# Side-chain swaps in a minibinder against a Bifidobacterium tetratricopeptide repeat protein

The target, a tetratricopeptide repeat protein from Bifidobacterium, or possibly one domain of it: MRKATYKESAKFLDAYKGALKNSPDNPEVLASLGYVLLDRGQYAEAADTLDKAAANGADNPDVLFRAALARYKTKRPFQITLREAEKIIACIDSAIAMEPHPEYLFVKAELIKQLFERRFVRYRERSSDVLAQANSSGLSASDRADLESLLNG

The starting design, a 77-residue minibinder: MLRRLRRREAALASLEPRMGRETRRLYRLAARRARRTRRELRRIARGGGSSRAERRRAERRARQLVEVLEIQIRVLE

Modelled complex:
């Protein structure tokens, strides 16, 4: 069951792809396409598109964060190796270092929980501590609901 | 370029009542990038020691982002 309105997201997908025919290197269009792909559940393509955006100059924190989230979503958590998990979290840490948005902290906490703590593997930070930081930094209820939907969908 | 970016941001903001939940998410991401780019352009306009190359890169980023905002406006029309 698709969770988003098919009509609206398809229009954006088509428009961004059309724009890339004339501006194949525009990193802002690539980033926006990657965001739509992520929302549509096309996780592998989203990750690749967001990497391309970064390579072409859109290496802002939102691009790094959503590329990491896309990679997390390509497989079930138990299929993600500890080495992959560290790379995914390192990418989120790069986004946090640039701008410490509470949404990045919220997702980081979830990944520590799912990829380390549920496997009984120690991580240098506890998911509960990172989650507390996200809450104290002003994570809105609406943003939290959106992130929970992406993480669990 | 600063004026053009602001005009597109304002036009897109006026379309906010027409946005569904997922369109609003894309809009907020674009708005965040637009605010960052405007801060950069304002700093450069004040003559804060920026080079010619730095100015050209900032203006290119702004043009690239304006293309995104124009696409979003067209889709929402």
């Amino acid at each position: 069951m698709r969770k988003a309105t098919y009509k609206e997201s398809a229009k954006f997908l088509d428009a961004y792809k059309g724009a890339l025919k004339n501006s194949p290197d525009n990193p802002e269009v690539l980033a926006s396409l990657g965001y739509v792909l992520l929302d549509r559940g096309q996780y592998a393509e989203a990750a690749d598109t967001l990497d391309k955006a970064a390579a072409n100059g859109a290496d802002n924190p939102d691009v790094l964060f959503r590329a990491a989230l896309a990679r997390y979503k390509t497989k079930r958590p138990f299929q993600i190796t500890l080495r992959e998990a560290e790379k995914i979290i390192a990418c989120i840490d790069s986004a946090i270092a640039m701008e410490p948005h509470p949404e990045y902290l919220f997702v980081k906490a979830e990944l520590i929980k799912q990829l380390f703590e549920r496997r009984f593997v120690r991580y240098r930070e506890r998911s509960s501590d990172v989650l507390a930081q996200a809450n104290s930094s002003g994570l809105s209820a609406s943003d939290r609901a959106d992130l929970e939907s992406l993480l669990n969908g | 370029m600063l004026r053009r970016l602001r005009r597109r941001e304002a036009a897109l903001a006026s379309l906010e009542p027409r946005m569904g939940r997922e369109t609003r998410r894309l809009y907020r991401l674009a708005a965040r990038r637009a605010r960052r780019t405007r801060r950069e352009l304002r700093r450069i306009a004040r003559g804060g020691g920026s080079s010619r190359a730095e100015r050209r890169r900032a203006e290119r980023r702004a043009r690239q982002l304006v293309e995104v905002l124009e696409i979003q406006i067209r889709v929402l029309e």

The site was largely helical. The binder's second helix ran from the target's E8 and F12, past Y35, to the acidic D62, E99 and E103. Its third helix lay along target residues K11 to V29.

Every structure and outcome here was predicted by computation, and none was measured. Each trial made one swap in the best design so far, which we will call the reference.

## Trial 1: R52P

R52P, in the binder's third helix, was predicted to be tolerated. Neither side chain made steady contact with the target. Proline often disrupts helices, but this position apparently lay far enough from the interface to accept it. The starting design remained the reference.

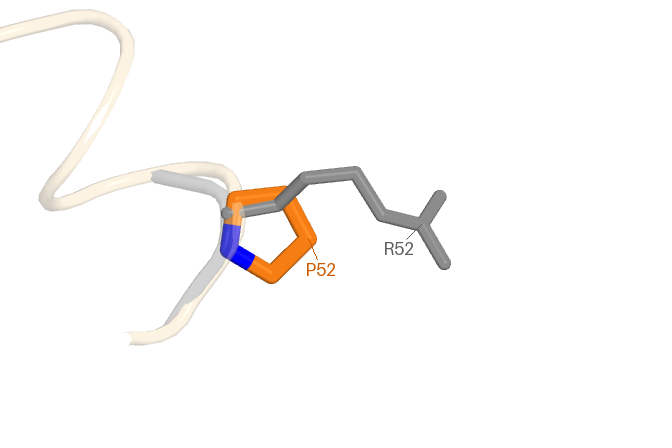
R52P, with no target residue near enough to draw; close-ups show old side chains in gray, new ones in orange and target residues in blue. In every panel, a dashed line is a polar contact in that particular model; the text counts only contacts that most of the models share.

## Trial 2: R33W

With R33W, in the second helix, predicted binding was weaker. Arginine had formed a salt bridge with the target's E28 and hydrogen bonds to its S32 and Y35. Tryptophan reached the target's D59 and N60 instead, which probably could not make up for that charged network.

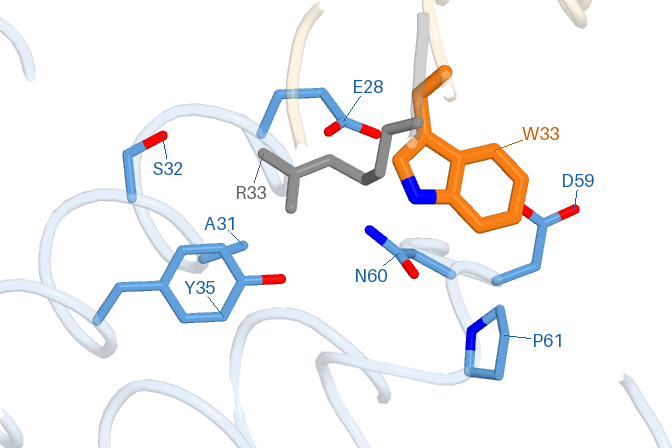
R33W among target residues E28, S32, Y35, D59 and N60.

## Trial 3: V68I

V68I, in the third helix, ranked worse. Valine had rested against the target's E28 and V29, and isoleucine added Y16 and S32. Yet the binder's neighboring E67 came away from V29, so the extra methyl group may have crowded an already snug fit.

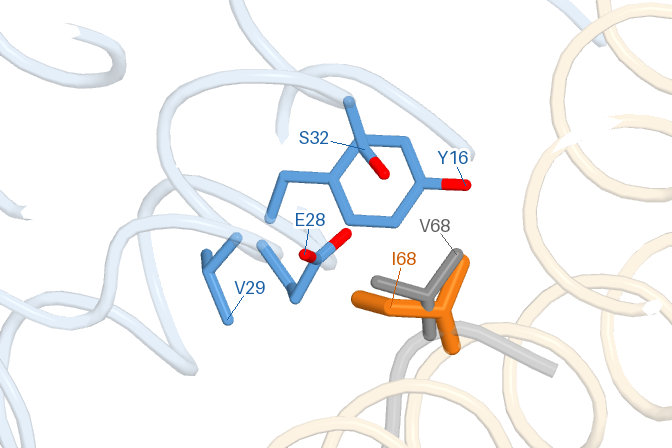
V68I beside target residues Y16, E28, V29 and S32.

## Trial 4: L65Q

L65Q left the ranking about where it was. Leucine and glutamine both leaned on the target's E28, suggesting that this third-helix position had no particular need to be hydrophobic. The reference stayed unchanged.

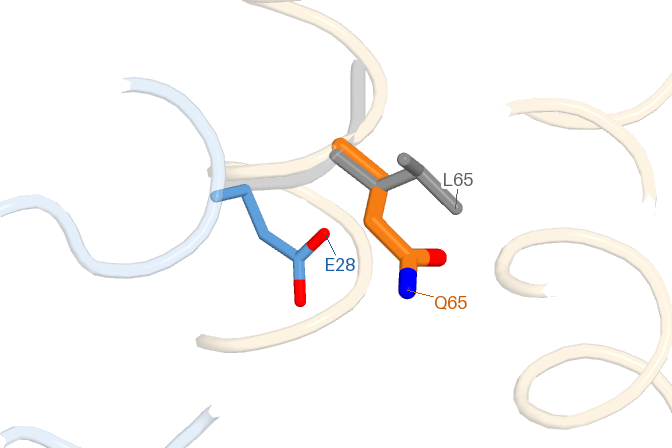
L65Q next to the target's E28.

## Trial 5: R32S

R32S was predicted to be damaging. From the second helix, arginine had paired with the target's D62 and E103 and lain against H101. Serine, short and uncharged, held no steady contact. This acidic patch seemed to call for both reach and positive charge.

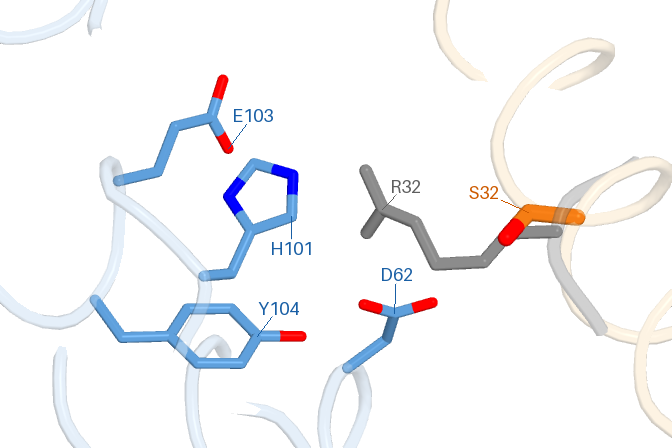
R32S facing target residues D62, H101, E103 and Y104.

## Trial 6: Q64T

Q64T, in the third helix, ranked lower. Glutamine had covered the target's N26, P27 and E28, whereas threonine missed P27. The binder's nearby L65 and E67 also lost packing, so threonine's branch close to the backbone may have unsettled this stretch.

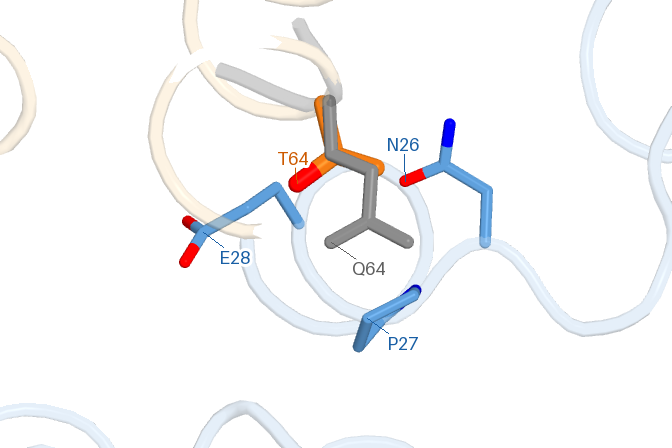
Q64T alongside target residues N26, P27 and E28.

## Trial 7: L26E

L26E gave stronger predicted binding and became the reference. Leucine, in the second helix, had nestled against the target's F12, Y35 and V36. Glutamate instead hydrogen-bonded to the target's Y16. New hydrogen bonds also joined the binder's G20 backbone to target E8, and the binder's R33 to the backbone of target E28.

The surroundings looked hydrophobic, but tyrosine's hydroxyl offered a partner for a carboxylate. That bond, perhaps with a small shift of the helix, plausibly outweighed the lost leucine packing.

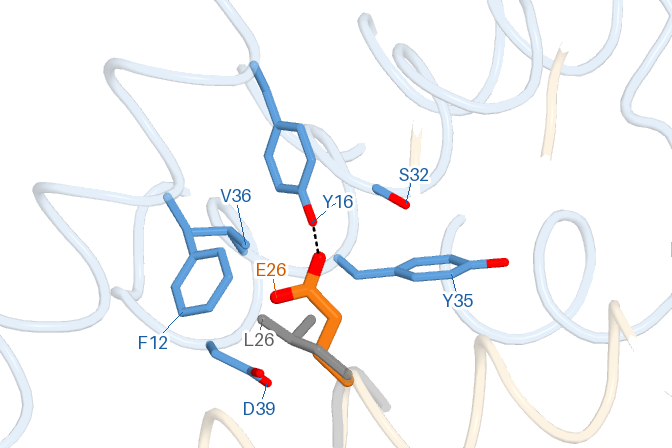
L26E among target residues F12, Y16, Y35, V36 and D39.

## Trial 8: T23Y

T23Y ranked about level with the new reference and was not kept. Threonine, early in the second helix, had hydrogen-bonded to the target's E8 and touched F12. Tyrosine lay against both and bonded to E8 through its backbone. The binder's E22 gained hydrogen bonds but neared E8's like charge, and its R21 lost a salt bridge to target D146. Gains and losses may have cancelled.

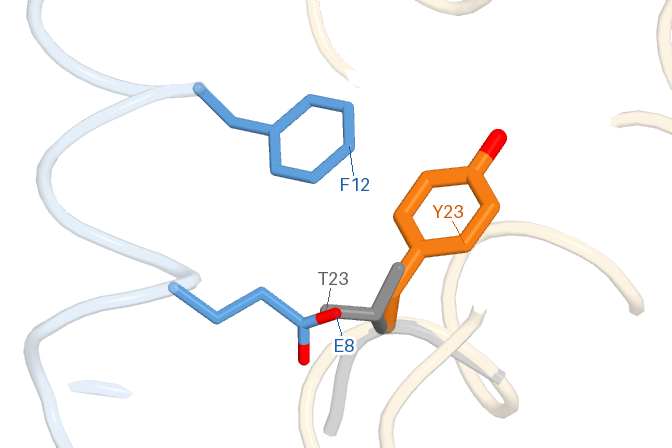
T23Y beside target residues E8 and F12.

## Trial 9: R33K

The binder ranked worse with R33K. Lysine preserved the salt bridge to the target's E28 but lost the hydrogen bonds to that residue's backbone and to S32. Together with the tryptophan result, this suggested that the position needed arginine's broad guanidinium group, which can donate to several partners at once, and that charge alone fell short.

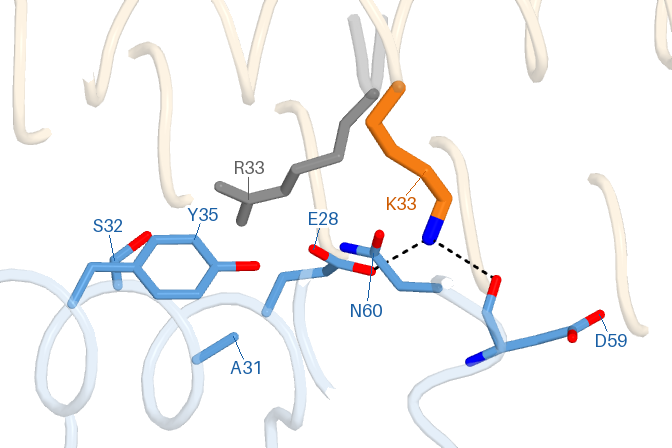
R33K near target residues E28, S32 and Y35.

## Trial 10: E67M

E67M, in the third helix, was predicted to be tolerated, though it did not replace the reference. Methionine gave up glutamate's hydrogen bond to the target's N26 while staying against V29. That bond apparently contributed little that packing could not supply.

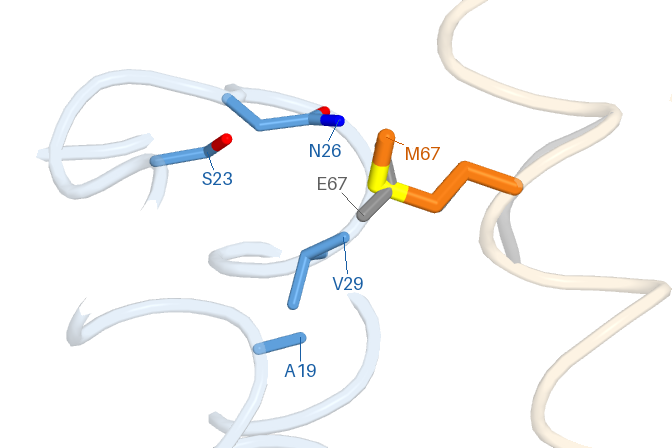
E67M near target residues A19, S23, N26 and V29.

## Trial 11: T23A

T23A was predicted to be advantageous, and it joined L26E in the reference. Like threonine, alanine touched the target's F12. It also sat against E8 and hydrogen-bonded to it through the backbone, while the binder's E22 gained hydrogen bonds to E8 despite their like charges.

Tyrosine had made the same contacts from position 23 without benefit, so these alone did not explain the gain. Possibly a small, helix-favoring residue let the backbone settle closer.

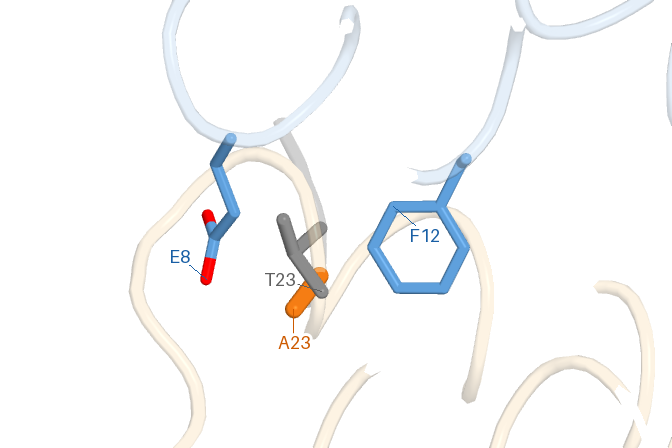
T23A beside target residues E8 and F12.

## Trial 12: V75L

V75L, near the end of the third helix, made little difference to the ranking. Leucine kept valine's contacts with the target's K11 and F12 and added A15. Meanwhile, the binder's I71 drew away from target A15, A19 and V29, so the extra bulk seemed only to redistribute the packing. Valine stayed.

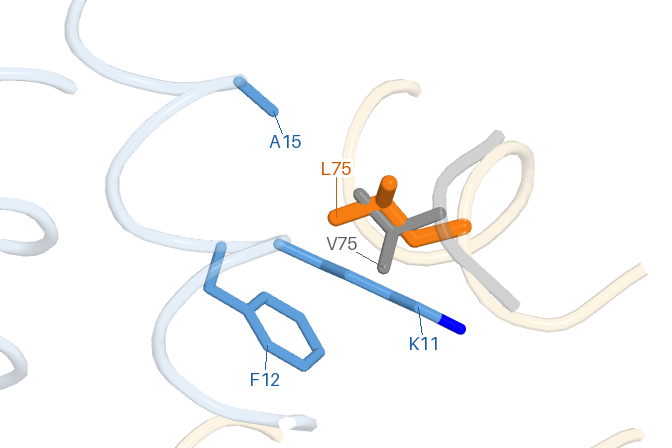
V75L against target residues K11, F12 and A15.

## Trial 13: I71T

Predicted binding was essentially unchanged by I71T, and the reference held. Isoleucine, in the third helix, had spanned the target's A15, Y16, A19 and V29, while the smaller threonine reached only A15 and Y16. A new hydrogen bond from the binder's E67 to target S23 may have offset the loss.

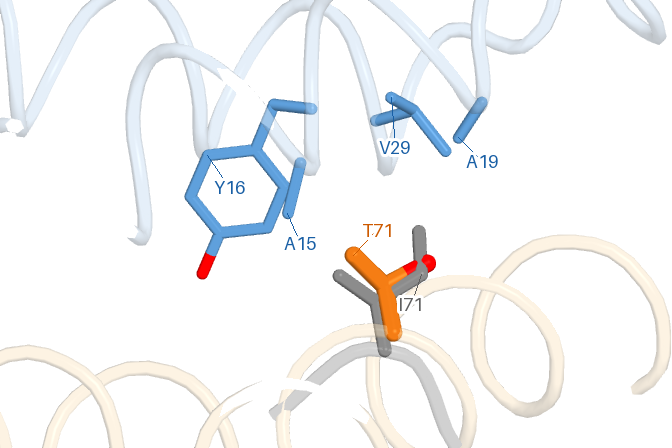
I71T among target residues A15, Y16, A19 and V29.

## Trial 14: L29Q

L29Q ranked neither higher nor lower to any clear degree, and was set aside. Leucine, in the second helix, had touched the target's Y35, D62 and R66, and glutamine retained only Y35. The binder's R36 picked up a hydrogen bond to target N60, perhaps in compensation.

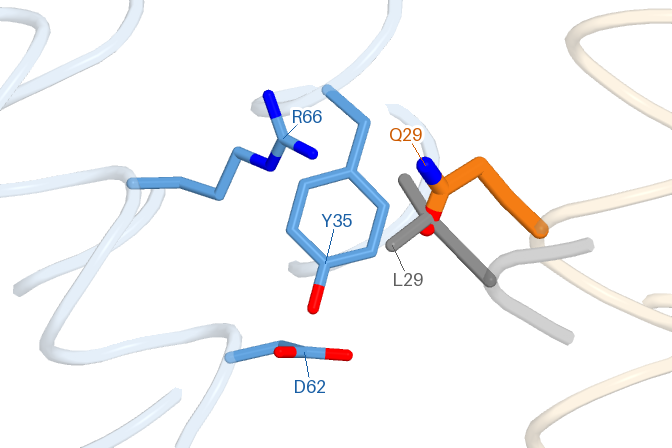
L29Q facing target residues Y35, D62 and R66.

## Trial 15: V75A

V75A weakened predicted binding. Alanine still met the target's F12 but no longer reached K11, and the binder's E22 and I71 lost contacts too. Since leucine had been tolerated, this position probably needed about a valine's worth of hydrophobic bulk or more.

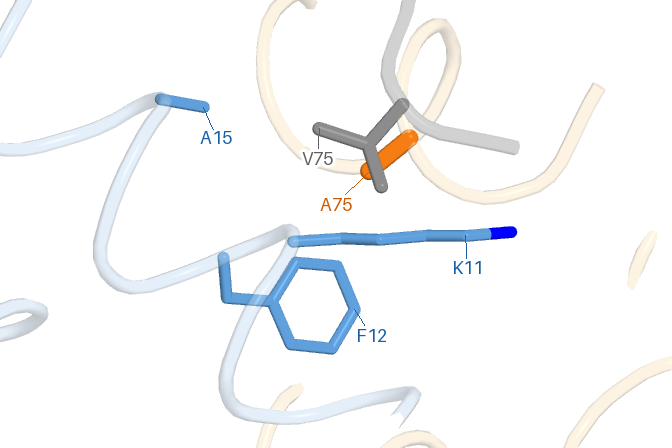
V75A near target residues K11, F12 and A15.

## Trial 16: L29S

L29S was predicted to be tolerated, leaving the reference in place. Serine only grazed the target's Y35 and lost D62 and R66 altogether. As glutamine had also been accepted, leucine's packing here appeared dispensable.

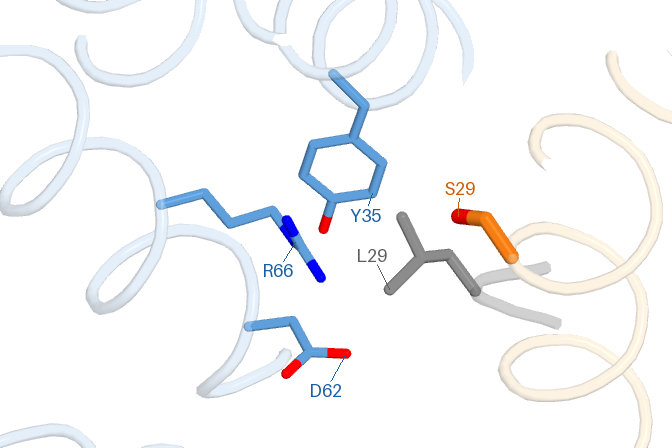
L29S facing target residues Y35, D62 and R66.

## Trial 17: Q64G

Q64G ranked much the same as the reference and was not adopted. Glycine merely brushed the target's N26, E28 and V29, and lost P27. Missing P27 was therefore unlikely to explain the earlier threonine result. An awkward branched shape fitted better, although the two swaps were made in different references.

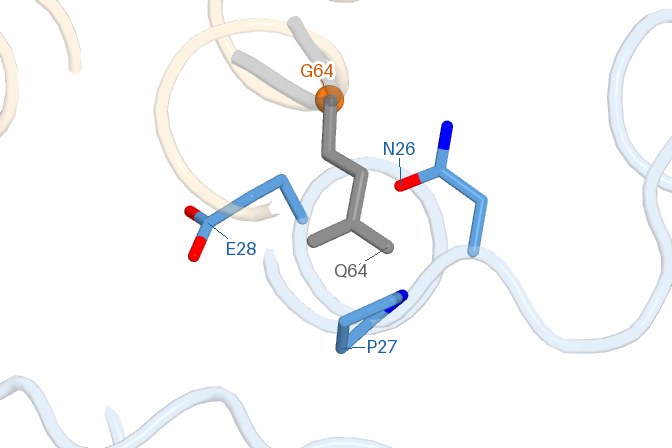
Q64G alongside target residues N26, P27 and E28.

## The final design

The best design overall carried T23A+L26E: MLRRLRRREAALASLEPRMGREARREYRLAARRARRTRRELRRIARGGGSSRAERRRAERRARQLVEVLEIQIRVLE

It ranked far better than the start, and its interface was predicted with confidence. In that model, the binder's E26 lay against the target's F12 and V36 and bonded to Y16, despite the like charge of target D39 nearby.

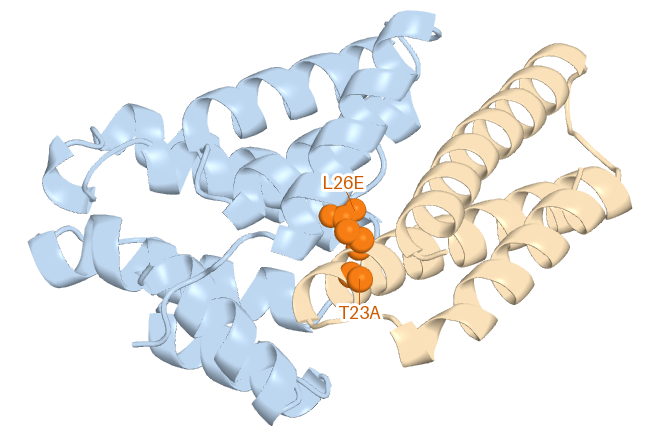
The final complex, with the target in pale blue, the binder in pale orange and the side chains that differ from the start as orange spheres.

## What this target wants from a binder

On the binder's second helix, the predictions favored arginine at 32, reaching the target's D62 and E103, and at 33, linking its E28 and S32. They preferred glutamate to leucine at 26, as a partner for target Y16, and a small alanine at 23, against target E8 and F12.

On the third helix, they favored fitted hydrophobic side chains: valine at 68, against target E28 and V29, and valine or leucine at 75, against target K11 and F12. Binder positions 29, 52, 65, 67 and 71 accepted the swaps tried, so a visible contact was not always a needed one.

The predictions argued against serine at 32, lysine or tryptophan at 33, isoleucine at 68, alanine at 75, and threonine at 64, even though glycine was tolerated there.